Client: My target is a YtkA-like domain-containing protein from Brevibacillus. The site is mostly a set of its beta strands, and I start from a 63-residue minibinder.

Target: MHSQLVVVDNIEFSKEHKKHDIGQILHDITIPALPCVYTFQMFIALKELPDQATFELQLKIKDRNGKDVGISSPITMYHERKDEQSSEMETSLKMSTVLSLEGTYKAELYYDGEVITTHPVHVRLEQAS

Starting binder: REIEVEDEDGDAEIEVDGDVATIRFPDTDVEIEIDVGDDQIDIEIDFTKPTANKSHRIRITVR

Modelled complex:
Amino acid sequence: MHSQLVVVDNIEFSKEHKKHDIGQILHDITIPALPCVYTFQMFIALKELPDQATFELQLKIKDRNGKDVGISSPITMYHERKDEQSSEMETSLKMSTVLSLEGTYKAELYYDGEVITTHPVHVRLEQAS
Amino acid sequence: REIEVEDEDGDAEIEVDGDVATIRFPDTDVEIEIDVGDDQIDIEIDFTKPTANKSHRIRITVR
């Protein structure tokens, strides 16, 4: 199984085309004030998913002190595919959080209770002038 | 292919139409849409209005 998690500047899912429209990958965010509400936009890809096995996925966002500022509902998956086709999952996810600190935040993807992929994002206050 | 969705807490509004499931949690305004294709599962999740610490466990079965 291979996993990817990226934070992006824009994500949308087109139901008509069955397509995730993904903007630019973000590693830095500039905000006008603290505290603020910030909506994280994320793309998750899992390839070579286990067949006929149950697994749980959950996303967390942590601040520079390791405190959870965003926690998704856990999703338990089971799929039964008997064909030789590879199984993969792509997810567009938006999560609104309250940011109270500058510094490094981490988006963390959990698989069966263990972190498998992270994406760090540096949050900075906008400087006047 | 068939998709089954269960909400263990029983609060979700679940609609399944063939290969597409939509899950809505009115108490938290969380929305999940699942589209099962032949080679890929596509998911859209909107947690832009999370409320409190309530966690909704969702079980998705794809056959």

Consultant: Every structure and binding outcome here is computed, not measured. In the model, binder residues 41–47 pair backbone to backbone with target residues E88–S96, and binder residues 58–62 with target P74–E80. Each round compares one binder mutation with the baseline, the best design so far.

Client: Is F47V a favourable change for binding?

Consultant: Yes, it is predicted to be favourable, and joins the baseline. On this strand, phenylalanine contacts target S72, S73, L93 and M95; valine keeps only M95 and the backbone bonds to K94 and S96. Meanwhile, binder I32 gains contact with target I75, and binder P50 with target S96 and T97. The smaller side chain may let the surfaces settle together.

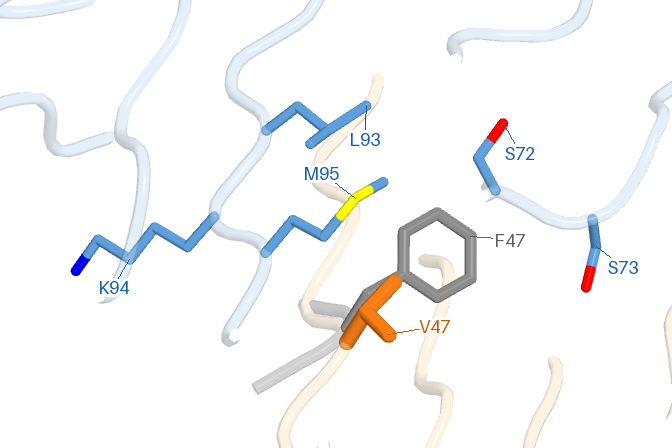
F47V near target S72, S73, L93 and M95, with the old side chain gray, the new one orange and target residues blue. In every panel, a dashed line is a polar contact in that particular model; the description keeps to bonds found in a majority of the models.

Client: What does Q40R do to binding?

Consultant: It strengthens predicted binding and is carried forward. The loop glutamine hydrogen-bonds to target E90. Arginine still rests against target E88 and E90, but forms a salt bridge with E90 and a hydrogen bond to the K18 backbone. Positive charge probably suits this acidic patch. Binder R1 also gains contacts with target H79, E80 and Q85.

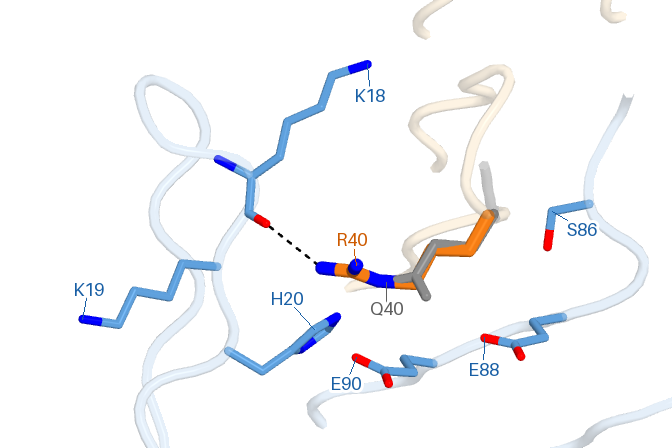
Q40R beside target K18, E88 and E90.

Client: How would you characterise the impact of D46K on the bound state?

Consultant: The modelled bound state is about as stable, so the baseline stays. Either residue on this strand only grazes target K94, which may be why reversing the charge matters little.

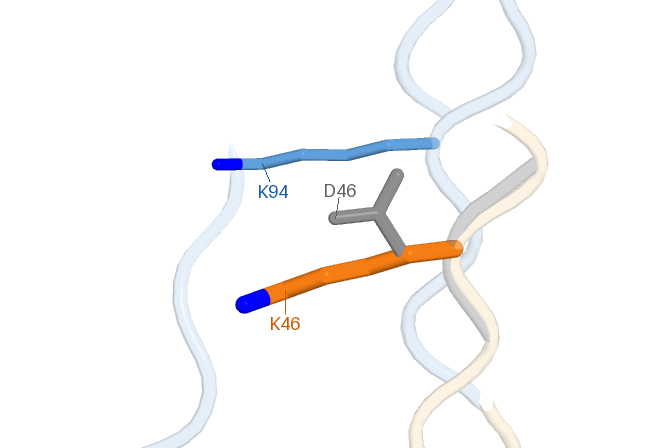
D46K beside target K94.

Client: Could you say whether D42P is favourable?

Consultant: It is predicted to be strongly unfavourable and is dropped. Aspartate sits within a pairing strand, touching target F13 and hydrogen-bonding to H20. The proline variant cannot be placed reliably, so its contacts are unknown. Proline restricts the backbone and lacks an amide hydrogen, so it plausibly disrupts the strand.

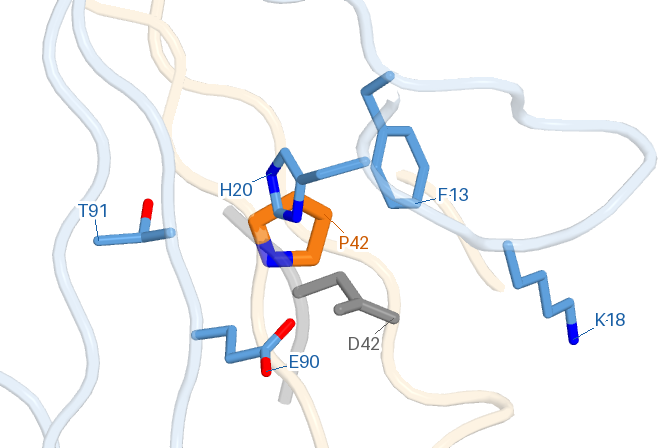
D42P with target F13, H20 and E90.

Client: What does T48P do to binding?

Consultant: It strengthens computed binding and enters the baseline. Threonine only brushes target S96, whereas proline's backbone accepts a hydrogen bond from it. In this loop, rigidity may hold a useful shape. The gain comes despite binder R1 losing its contacts with target H79, E80 and Q85.

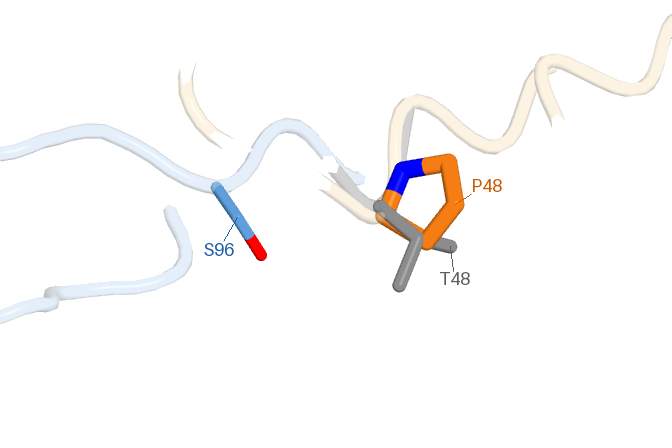
T48P beside target S96.

Client: How does I41V affect the bound state?

Consultant: Its predicted stability is essentially unaltered, so I41 stays. Valine loses contact with target H79 but keeps the strand's backbone bonds to E88 and E90, which seem to matter more.

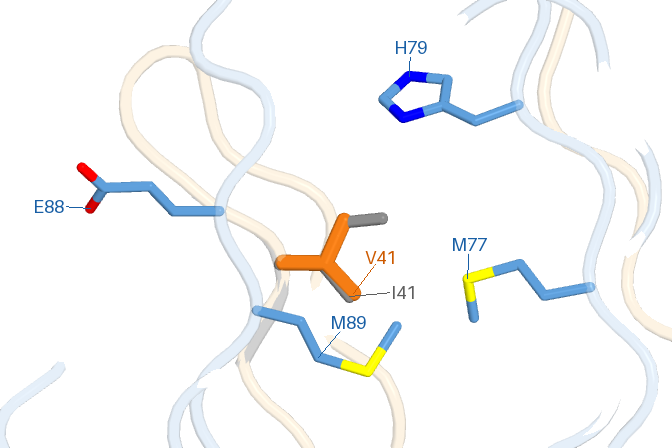
I41V near target H79, E88 and M89.

Client: Is I45V favourable?

Consultant: It is neutral in the predictions and is not kept. Isoleucine on this strand touches target T91 and L93. Valine retains L93 and the backbone bonds to target S92 and K94, apparently enough.

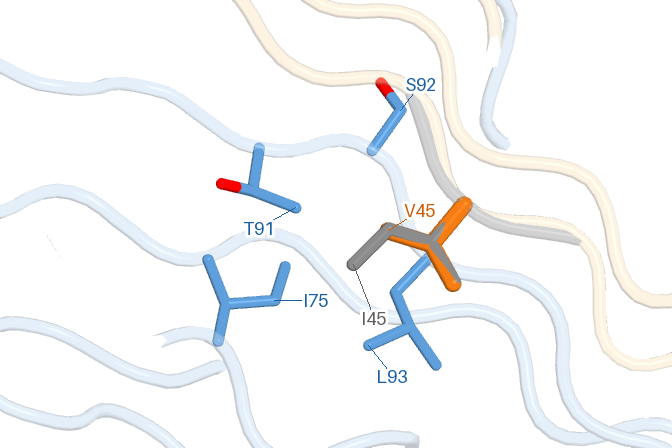
I45V near target T91, S92 and L93.

Client: What does I43T do to binding?

Consultant: Nothing notable; predicted binding holds steady, and I43 stays. Threonine preserves strand pairing and contact with target T91 but loses M89, while binder I60 loses target M77. Binder I41 picks up target M89, perhaps compensating.

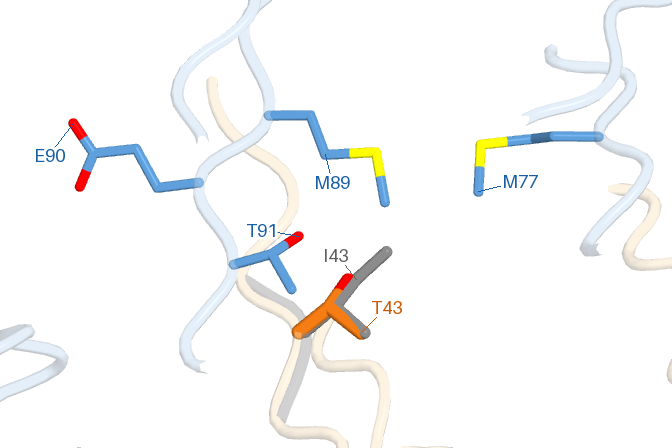
I43T among target M77, M89 and T91.

Client: What is the impact of E33L on the bound state?

Consultant: It is computed to be about as stable, leaving the baseline unchanged. Leucine on this strand still lies against target K15 but cannot form glutamate's salt bridge. That bridge may be dispensable, or offset by new contacts from binder R40 to target M89 and binder R63 to target E80.

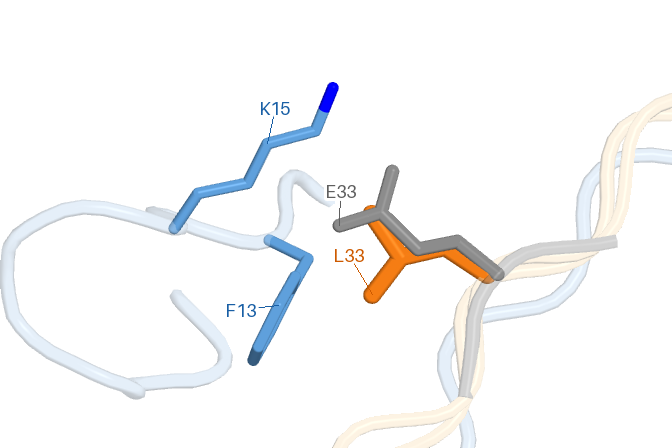
E33L beside target F13 and K15.

Client: Is I58Q a favourable change?

Consultant: No, the prediction is unfavourable, so it is dropped. Glutamine keeps the strand's backbone bonds to target P74 and T76 but loses isoleucine's contact with I75. A polar group probably suits this hydrophobic spot poorly.

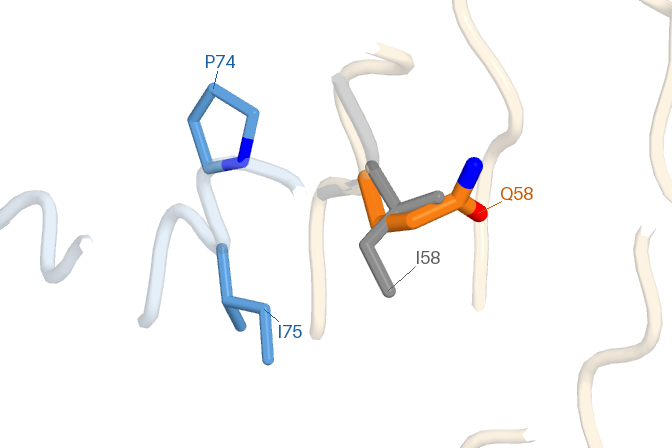
I58Q beside target P74 and I75.

Client: What does R59T do to binding?

Consultant: Binding is expected to hold steady, and R59 remains. Both residues lean on target T76, suggesting that this strand position needs neither arginine's length nor its charge.

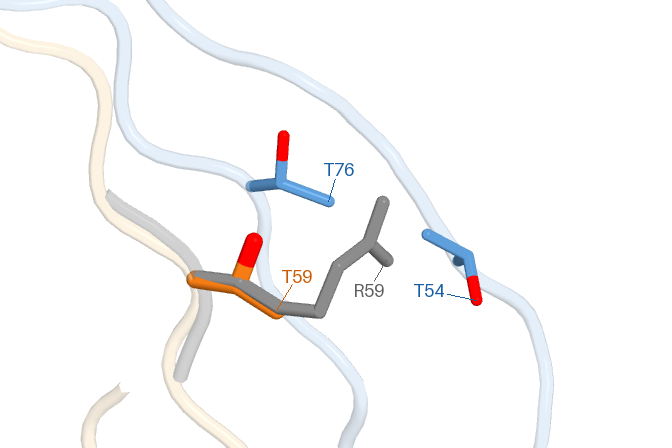
R59T near target T54 and T76.

Client: How would you characterise the bound state with I43A?

Consultant: Its modelled stability hardly changes, and the baseline stands. Like threonine, alanine keeps the pairing and target T91, while target M89 passes to binder I41 and binder I60 loses target M77. Bulk appears unnecessary here.

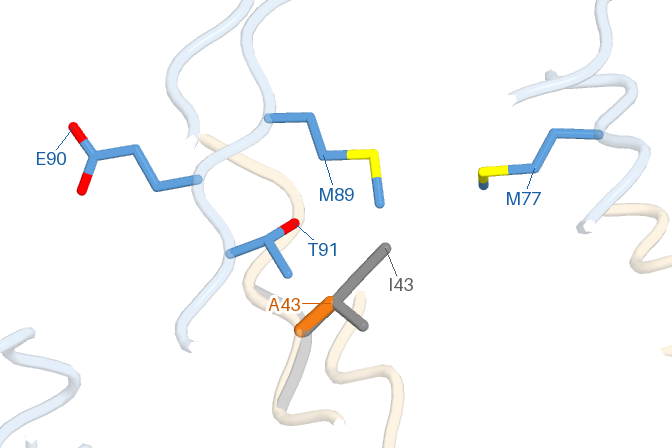
I43A among target M77, M89 and T91.

Client: Would I58E be favourable?

Consultant: No, it is predicted to be unfavourable and is set aside. The backbone bonds survive, but contact with target I75 goes, as does binder R59's with target T76. Placing a charge against a nonpolar surface is probably costly.

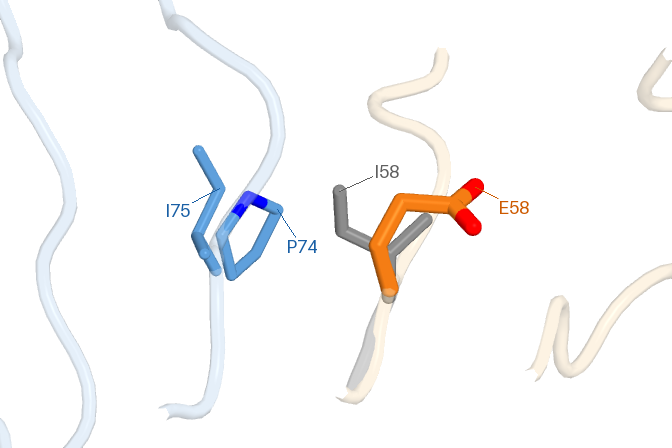
I58E beside target P74 and I75.

Client: What does I58V do to binding?

Consultant: Nothing notable in the predictions, so I58 stays. Valine keeps both backbone bonds and also loses target I75, so that loss alone cannot explain the glutamine and glutamate results. Being nonpolar and beta-branched, which suits a strand, may be what counts.

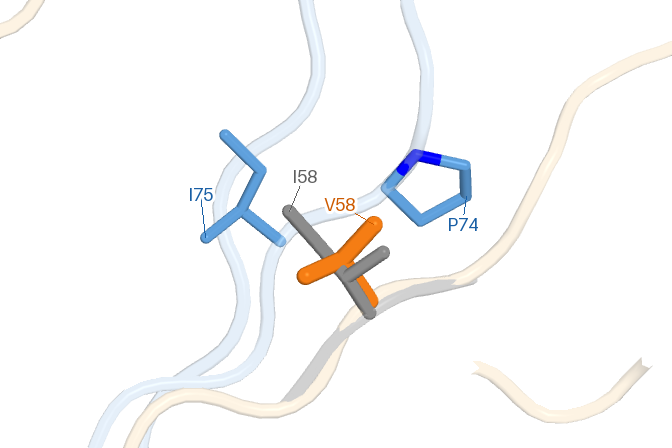
I58V beside target P74 and I75.

Client: How does I58N affect the bound state?

Consultant: The modelled bound state is destabilised, and the mutation is dropped. Asparagine loses target I75 and the backbone bond to P74, keeping the one to T76. Binder R59 also loses target T76. This fits a preference for nonpolar, strand-forming residues.

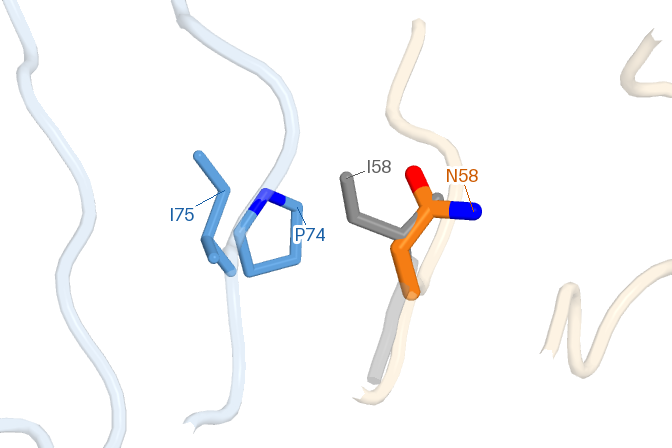
I58N beside target P74 and I75.

Client: Is D46N favourable for binding?

Consultant: It is predicted to be neither favourable nor harmful, so D46 stays. Asparagine, like aspartate and lysine, scarcely reaches target K94. Charge seems unimportant at this position.

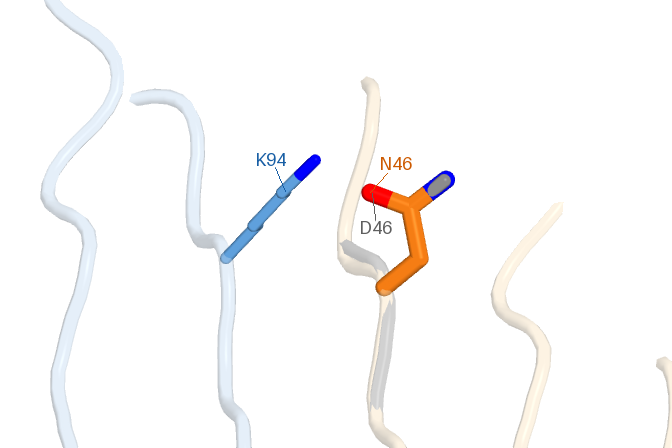
D46N beside target K94.

Client: What does I32K do to binding?

Consultant: It greatly weakens predicted binding and is rejected. Isoleucine on this strand rests against target I75; lysine instead hydrogen-bonds to target H79 and S87, and the binder shifts. Salt bridges from binder E33, D35 and R40 to target K15, K18 and E90, respectively, all disappear. The charge probably cannot settle in the hydrophobic spot and displaces the interface.

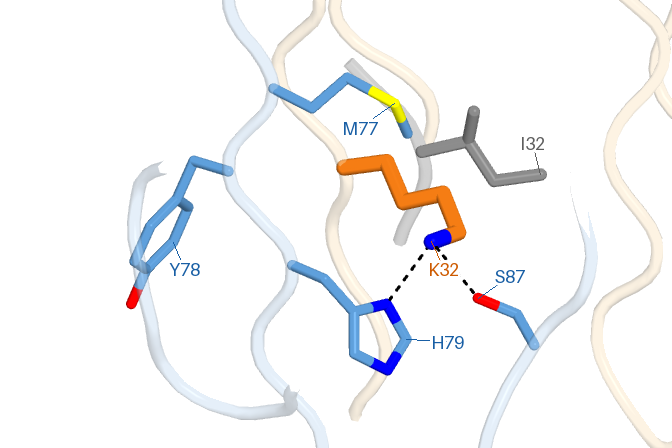
I32K near target M77, H79 and S87, with the old binder laid onto the new pose.

Client: What impact does N53E have on the bound state?

Consultant: Its computed stability is much the same, so N53 remains. Either loop residue merely skims target I75's strand neighbour I71, probably too lightly to matter.

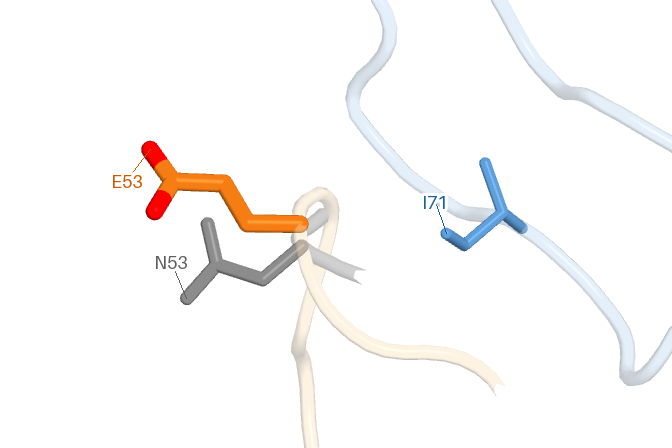
N53E beside target I71.

Client: Is I60M a favourable change?

Consultant: It is predicted to be neutral and is not adopted. Methionine keeps the strand's backbone bonds to target T76 and Y78 but loses packing against I75 and M77. New contacts may compensate: binder R40 and I41 with target M89, and binder T61 with target Y78.

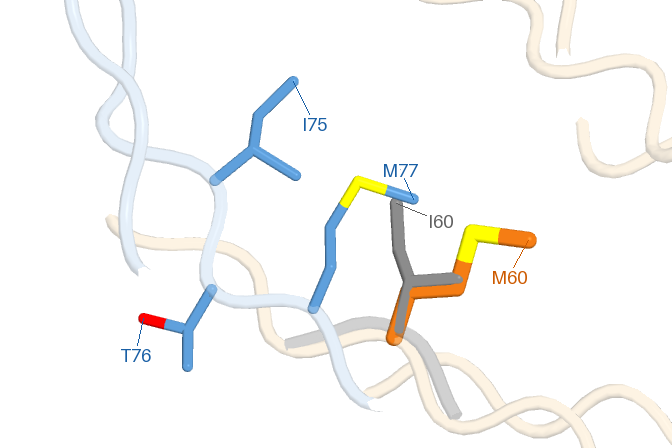
I60M near target I75, T76 and M77.

Client: Which design is best overall?

Consultant: The one carrying F47V, Q40R and T48P. Its predicted binding is far better than the starting design's, and its interface is modelled with confidence.

Final binder: REIEVEDEDGDAEIEVDGDVATIRFPDTDVEIEIDVGDDRIDIEIDVPKPTANKSHRIRITVR

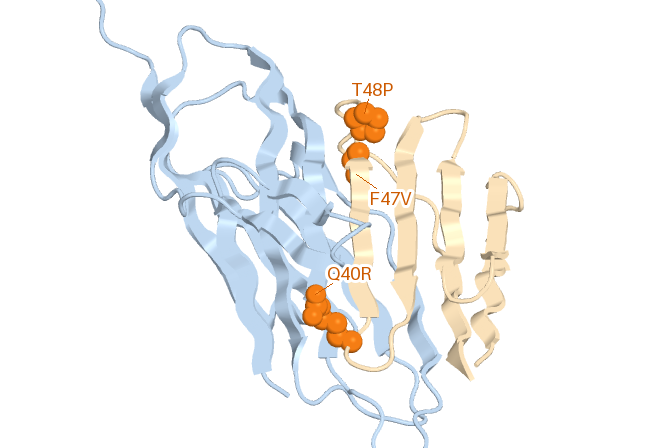
The whole final complex, with the target pale blue, the binder pale orange and the side chains of binder V47, R40 and P48 as orange spheres.

Client: What does this target want from a binder?

Consultant: The predictions favour two strands that pair with the target's backbone, through binder positions 41, 43, 45 and 47, and positions 58, 60 and 62. They favour hydrophobic side chains near target I75: isoleucine at binder 32, and isoleucine or valine at 58. They also prefer compact valine over phenylalanine at binder 47, arginine at 40 facing target E90, and proline in the loop at 48.

Taken singly, smaller side chains at binder 41, 43 and 45 are tolerated without predicted gain, as are the mutations at 33, 46, 53, 59 and 60. The predictions argue against polar or charged residues at binder 58 and, most strongly, against lysine at 32 or proline within the pairing strand at 42.